Q: The target is an Hpt domain-containing protein: MRNEQNSKIIDYSSALERVGGDESFLKELIDLYIEDFGEKFVQLQKAVEQENLDQVKEIGHSLKGSSGNLSLPSLQEASYQMEMAGKEKNIEKAKKALTLLDQEFRQLNEFLLKNN

The starting nanobody, numbered sequentially, is: DVQLVESGGGLVQPGGSLRLSCAASGDVSSILRMGWYRQAPGKQRELVATISITGRTEYADSVKGRFTISRDNAKNTVYLQMNSLRPEDTAVYYCNAKTLRLGSAFTDYWGQGTLVTVSS

Predicted complex (target, then binder):
Amino acid sequence: MRNEQNSKIIDYSSALERVGGDESFLKELIDLYIEDFGEKFVQLQKAVEQENLDQVKEIGHSLKGSSGNLSLPSLQEASYQMEMAGKEKNIEKAKKALTLLDQEFRQLNEFLLKNN
Amino acid sequence: DVQLVESGGGLVQPGGSLRLSCAASGDVSSILRMGWYRQAPGKQRELVATISITGRTEYADSVKGRFTISRDNAKNTVYLQMNSLRPEDTAVYYCNAKTLRLGSAFTDYWGQGTLVTVSS
Repeated sequence: MRNEQNSKIIDYSSALERVGGDESFLKELIDLYIEDFGEKFVQLQKAVEQENLDQVKEIGHSLKGSSGNLSLPSLQEASYQMEMAGKEKNIEKAKKALTLLDQEFRQLNEFLLKNN
Repeated sequence: DVQLVESGGGLVQPGGSLRLSCAASGDVSSILRMGWYRQAPGKQRELVATISITGRTEYADSVKGRFTISRDNAKNTVYLQMNSLRPEDTAVYYCNAKTLRLGSAFTDYWGQGTLVTVSS
């Protein structure tokens, strides 16, 4: 069902519980995440283009952490794949992870627009 | 690419009201934030109001309490309700969308602008 797919995008009840039910504060944290993701995604694109796999690993790790903190399972998994691509020095895996990150970020944005 | 079309500008008396609209089309799923900016003659373009993807709003100090930004997701349209208008609000008002897409950097898209004149 749509609600099961949506919980893979964001586990909203878990995220809301973490902030004590303060929906305004949760929206602030989500906005900060979106800005941070955007900045790091631009850096990832450059790192992949330059085959800077150490930077790919570092940025993937950072996004994995922030995705987990906001209960974003699909973005957390995509970020983990990016981190592993950097750790494994595998540029083709990094290119696939870029596409996956783009797709999952767009799904998050679409979900947020629809519910706000 | 994103296209933005503004409407609703015009001539109004001080103390009056206007409502601006900005319809977004094209790659709307790439939009991270929308907003209104204005540029008065001889001045630089300045921020008026923004609305984030989660619906959070921000306003320039000069318009707080008088202007309200809002969004209709079904129409991909952002509005600026302008109340208690003053002569210093006279400007061309521009709609903006900040976007992000794989293969590019952050990109700002702008409408062509709609003129608001507040005069006796």

A: Every structure and binding outcome here is a computational prediction, and none comes from an assay.

Q: Binder S29 contacts target R106 and E110, A105 grazes target V42, and F106 lies against target G38, E39 and V42. Does S29L+A105D+F106H retain less affinity than the starting design?

A: No, it is predicted to hold more, and becomes the incumbent. L29 rests against target R106 and E110, its backbone hydrogen-bonding to N109. Positions 105 and 106 disengage, while binder L32 gains target I34 and binder L100 gains target F37 and F105. Extra nonpolar contact may help, but no single change can be credited.

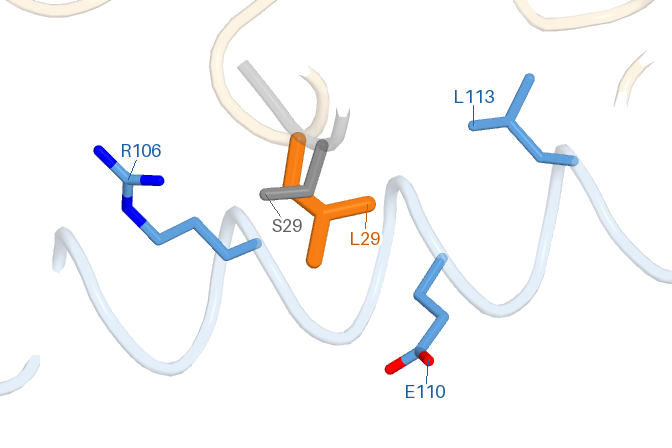
S29L is shown with the old side chain gray, the new one orange, and target R106, E110 and L113 blue. The close-ups each come from a single predicted structure, whose polar contacts are dashed; the text counts only contacts that most of the models share.

Q: Binder L100 touches target F37, F41 and F105. What would you expect L100R to do to binding?

A: Probably weaken it. Arginine keeps only F41, and its charge likely suits this aromatic patch poorly.

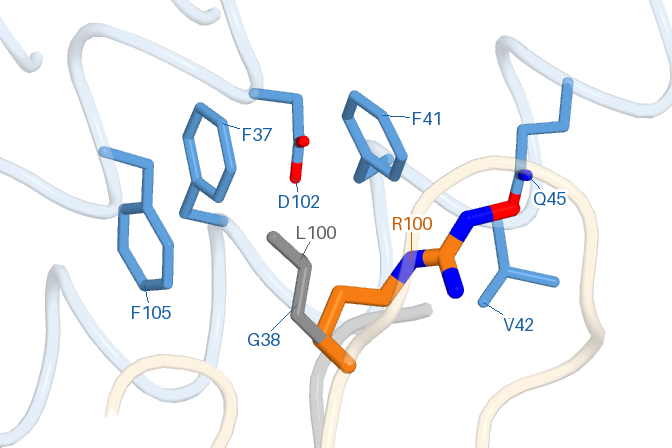
L100R is shown with target F37, F41 and F105.

Q: Binder D27 pairs with target R106, I31's backbone bonds to target N109, and T54 contacts target K27, I30, D31 and L112. Does D27N+I31L+T54I at least match the incumbent?

A: No, it is predicted to fall far short. No reliable binding pose emerges, so blaming the removal of D27's charge or T54's hydroxyl is conjecture.

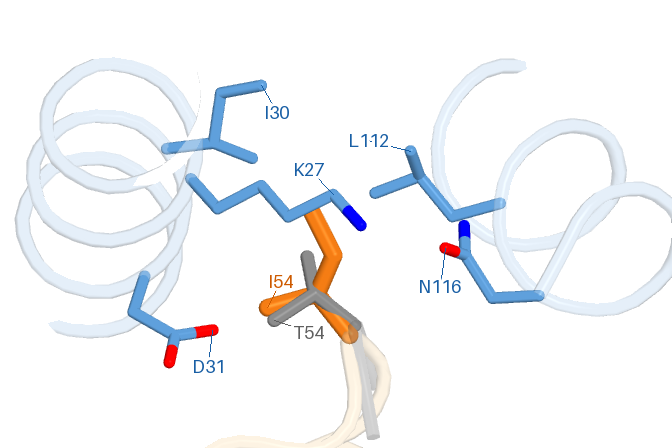
T54I is shown with target K27, I30, D31 and L112.

Q: Binder V28 has no stable target contact. Would swapping to V28I improve our hit?

A: Yes, a predicted improvement, and it is carried forward. I28 only brushes target L113, so the contacts hardly explain the gain.

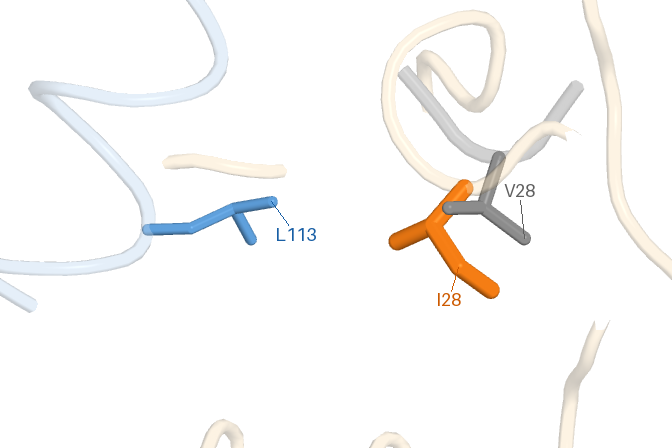
V28I is shown with target L113.

Q: Binder L32 sits against target I34 and F105. Would L32E leave binding unaffected?

A: No, predicted binding drops sharply. Glutamate keeps I34 but loses F105, and burying a charge against nonpolar side chains is probably costly.

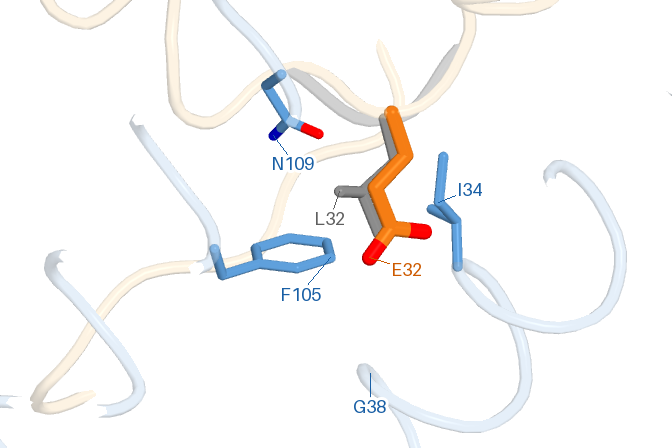
L32E is shown with target I34 and F105.

Q: Binder L100 contacts target F37, G38, F41 and F105, and G103's backbone bonds to target Q45. Does L100F+G103N retain less affinity?

A: No, it is modelled to hold more, and becomes the incumbent. F100 meets all three target phenylalanines plus D102 and R106, while N103 makes no lasting contact. Binder R101 gains target F41 and a salt bridge to D102, and binder L102 shifts toward target V42. Aromatic packing plausibly helps, though the two changes are not separated.

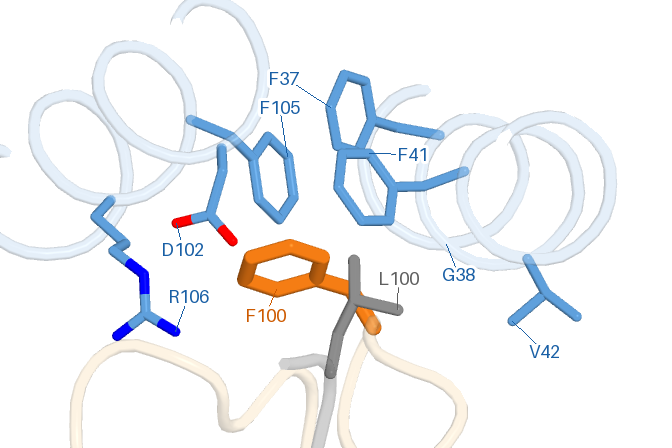
L100F is shown with target F37, F41, D102, F105 and R106.

Q: Binder S30 grazes target R106, R33 pairs with target E35, and F100 occupies the aromatic patch. What should S30W+R33N+F100V do to binding?

A: Probably weaken it. W30 takes over target F37, F41, D102 and F105, V100 meets target I34, G38 and F105, and N33 loses the salt bridge. Tryptophan may only partly replace the missing ring.

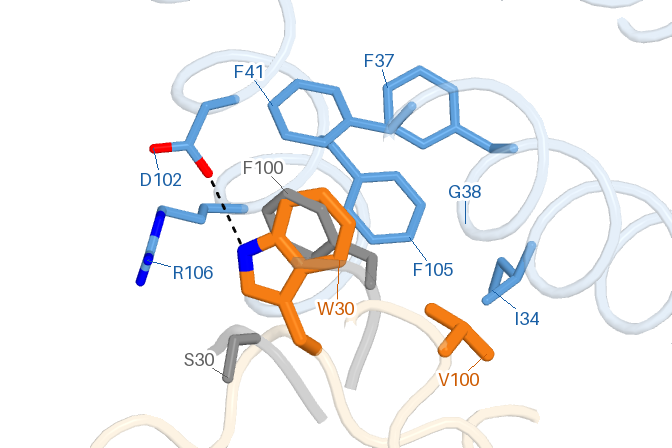
F100V and S30W are shown with target F37, F41, D102 and F105.

Q: Binder I31 brushes target N109, while T54 nestles against target K27, I30 and D31, hydrogen-bonding to the last. Is I31L+T54S at least as good as the incumbent?

A: No, it is expected to fall short. L31's backbone bonds to N109, and S54 keeps its hydrogen bond but loses the packing, suggesting that threonine's methyl group matters.

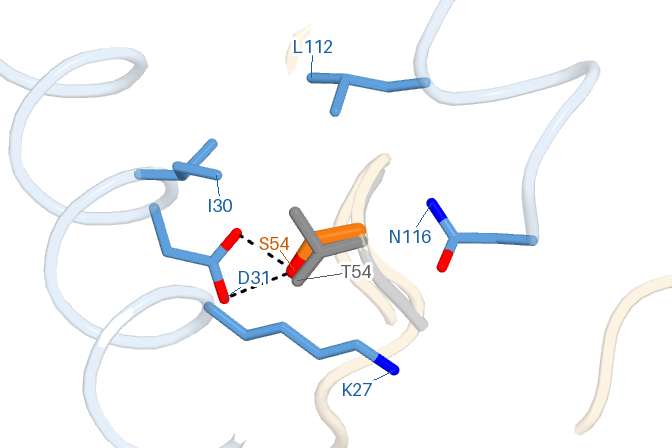
T54S is shown with target K27, I30 and D31.

Q: Binder T54 has those same contacts, and L102 touches target V42 and K46, with a backbone bond to Q45. Would T54R+L102T be an improvement?

A: No, a large predicted setback. R54 forms a salt bridge with target D31 but sits near the positive K27, and T102 merely skims target Q45. Repulsion and lost packing may both contribute.

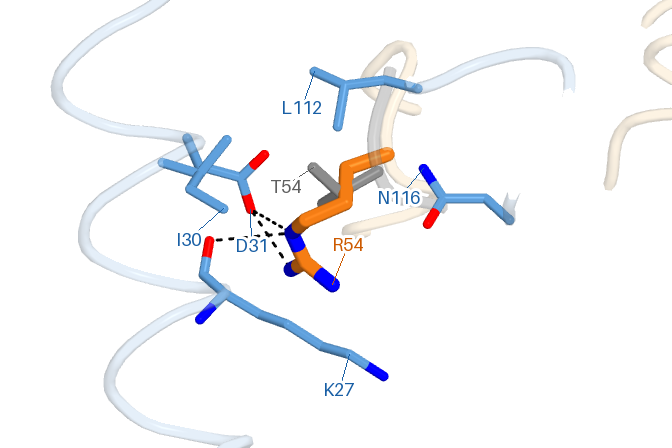
T54R is shown with target K27, I30 and D31.

Q: Binder S30 grazes target R106, and I53 lies against target I34, N109, L112 and L113. Is binding unaffected by S30N+I53T?

A: No, computed binding drops. N30 makes only glancing contacts, while T53 hydrogen-bonds to target N109 and keeps the other three partners. That largely nonpolar site probably prefers isoleucine.

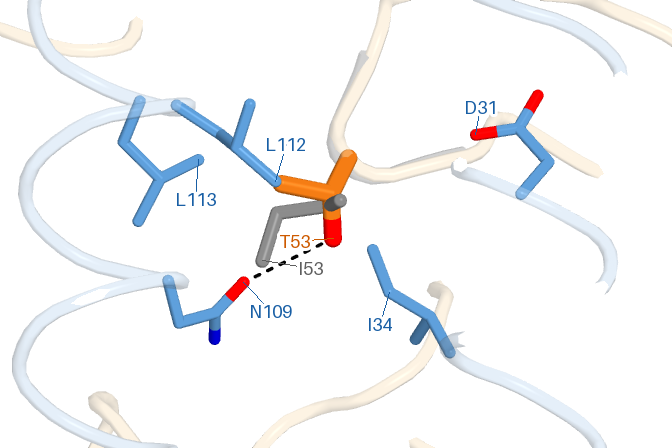
I53T is shown with target I34, N109, L112 and L113.

Q: Binder L29 rests on target R106 and E110, and F100 on the aromatic patch. Does L29D+F100V retain less affinity?

A: Yes, far less is predicted. D29 pairs with target R106 but approaches the negative E110, and V100 reaches only target G38 and F41. Repulsion and an underfilled patch are likely reasons.

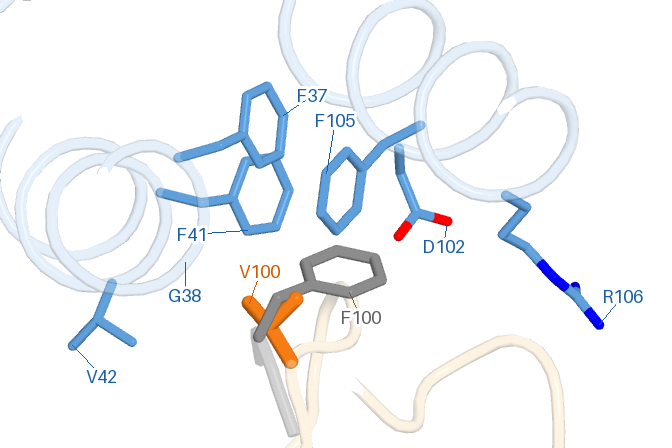
F100V is shown with target F37, G38, F41 and F105.

Q: Binder D27 forms a salt bridge with target R106. What would you expect from D27S?

A: Probably weaker binding. Serine hardly reaches R106, which suggests that the charge pair is useful.

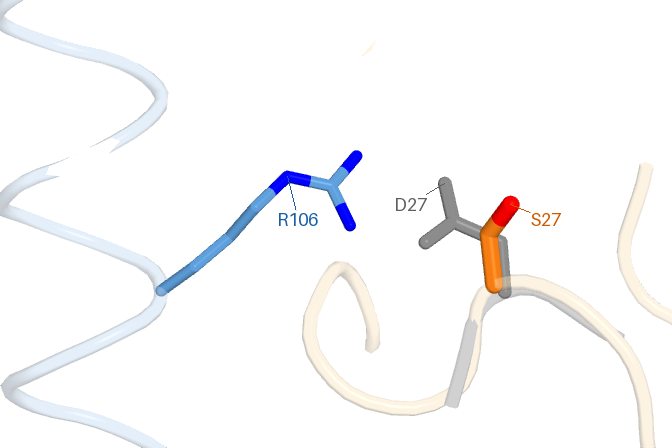
D27S is shown with target R106.

Q: Binder I31 brushes target N109, F100 covers the aromatic patch, and L102 contacts target V42, Q45 and K46. Does I31P+F100M+L102I clear the incumbent's bar?

A: No, this mutant is predicted to fall far short. P31 meets target L113, M100 only target G38 and F105, and I102 shifts to target F41 and D102. Binder L29, L32 and I53 each lose a contact, so a reshaped loop may compound the loss of the ring.

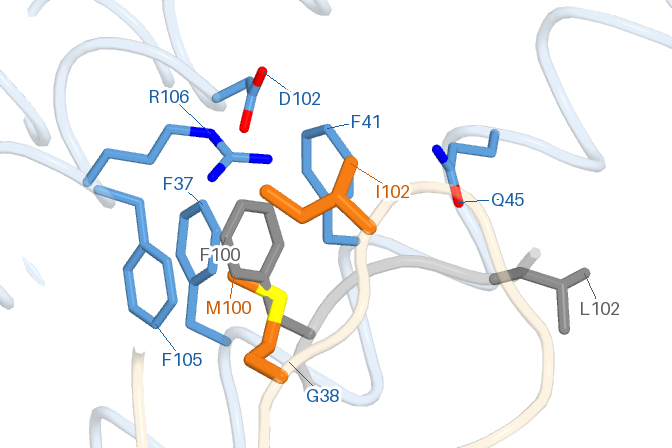
F100M and L102I are shown with target F37, F41, Q45 and F105.

Q: Binder L29 lies along target R106 and E110. Would swapping to L29K improve our hit?

A: No, it is a modelled setback, despite a new salt bridge to E110. Lysine still contacts R106, and leucine's uncharged packing may be worth more than the ion pair.

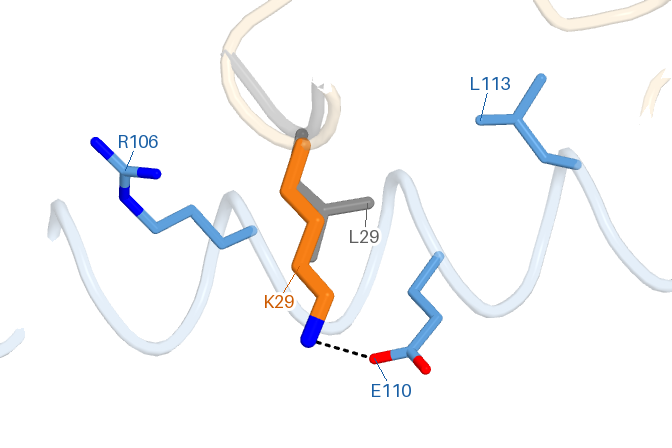
L29K is shown with target R106, E110 and L113.

Q: Binder R33 pairs with target E35. Would R33N alone leave binding unaffected?

A: Yes, predicted binding is essentially unchanged, and the incumbent stays. N33 loses contact while binder I31 gains a backbone bond to target N109. The salt bridge appears dispensable.

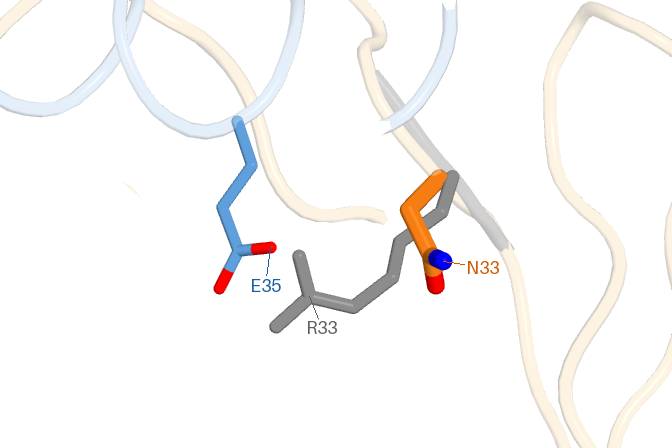
R33N is shown with target E35.

Q: Binder I53 contacts target I34, N109, L112 and L113, and T54 contacts target K27, I30 and D31. Does I53K+T54H retain less affinity?

A: Yes, much less by prediction. H54 keeps threonine's partners and adds target L112 and N116. K53 gains a backbone bond to N116 but abandons all three nonpolar partners, plausibly the greater cost.

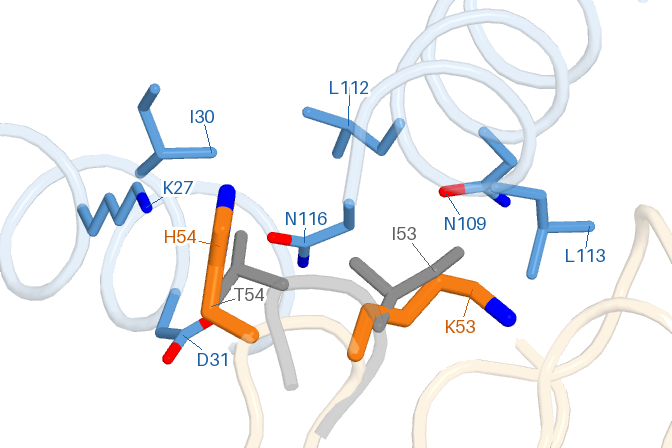
T54H and I53K are shown with target D31, N109, L112 and L113.

Q: Binder F100 touches target F37, F41, D102, F105 and R106. What might F100H do to binding?

A: Probably weaken it greatly. Histidine keeps the three phenylalanines and hydrogen-bonds to target D102, but binder R101 loses target F41 and its salt bridge. A smaller, polar ring seems a poor substitute.

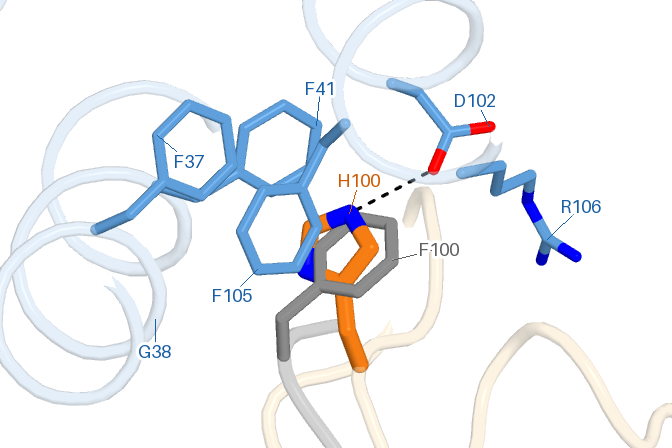
F100H is shown with target F37, F41, D102 and F105.

Q: Starting from those same F100 contacts, does F100E at least match the incumbent?

A: No, it is computed to fall short. Glutamate keeps target F41 and F105 but loses F37 and nears the negative D102. A salt bridge to target R106 may explain why it suffers less than histidine.

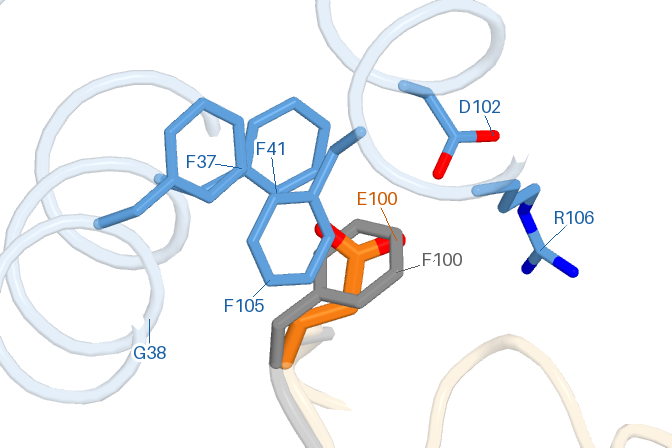
F100E is shown with target F41, D102, F105 and R106.

Q: Binder S52 hydrogen-bonds to target D31, R56 pairs with D31 and touches target K27 and E28, and F100 fills the aromatic patch. Would S52T+R56K+F100L improve our hit?

A: No, a large setback is predicted. T52 keeps its bond, but K56 touches only D31, without the salt bridge. L100 still meets the phenylalanines, yet binder R101 loses its bridge to target D102. These losses probably add up.

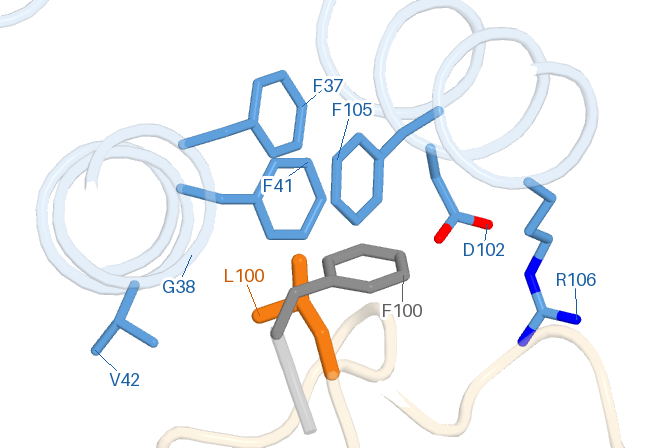
F100L is shown with target F37, G38, F41 and F105.

Q: Which design is best overall?

A: The incumbent, S29L+A105D+F106H+V28I+L100F+G103N, is predicted to bind far better than the start, with a confidently modelled interface: DVQLVESGGGLVQPGGSLRLSCAASGDILSILRMGWYRQAPGKQRELVATISITGRTEYADSVKGRFTISRDNAKNTVYLQMNSLRPEDTAVYYCNAKTFRLNSDHTDYWGQGTLVTVSS

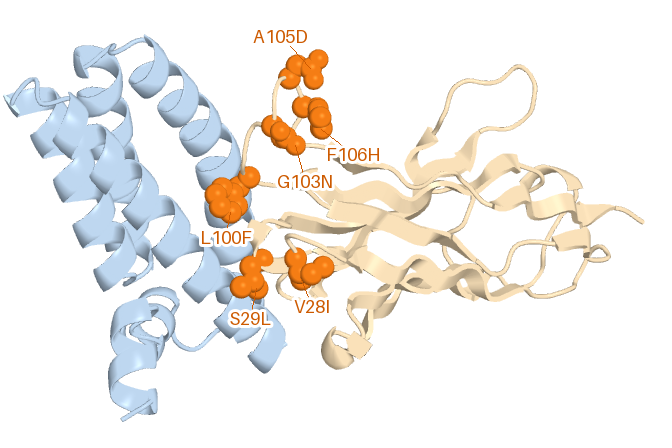
The final complex is shown with the target pale blue, the binder pale orange and the changed side chains as orange spheres.

Q: What does this target want from a binder?

A: The predictions favor nonpolar packing on its helices: phenylalanine at binder position 100 against target F37, F41 and F105, leucine at 32 against target I34 and F105, and leucine at 29 along target R106 and E110. They also favor aspartate at binder 27 to pair with target R106 and, for unclear reasons, isoleucine at 28.

Judging only from combined changes, they favor binder I53 against target I34, L112 and L113, with binder T54 and R56 supplying a hydrogen bond and a salt bridge to target D31. Binder R33 appears optional.

They disfavor charge at binder 29, 32 and 100, a polar or smaller replacement for F100, and probably polar residues at 53. A new salt bridge or hydrogen bond at these sites is not expected to repay lost nonpolar packing.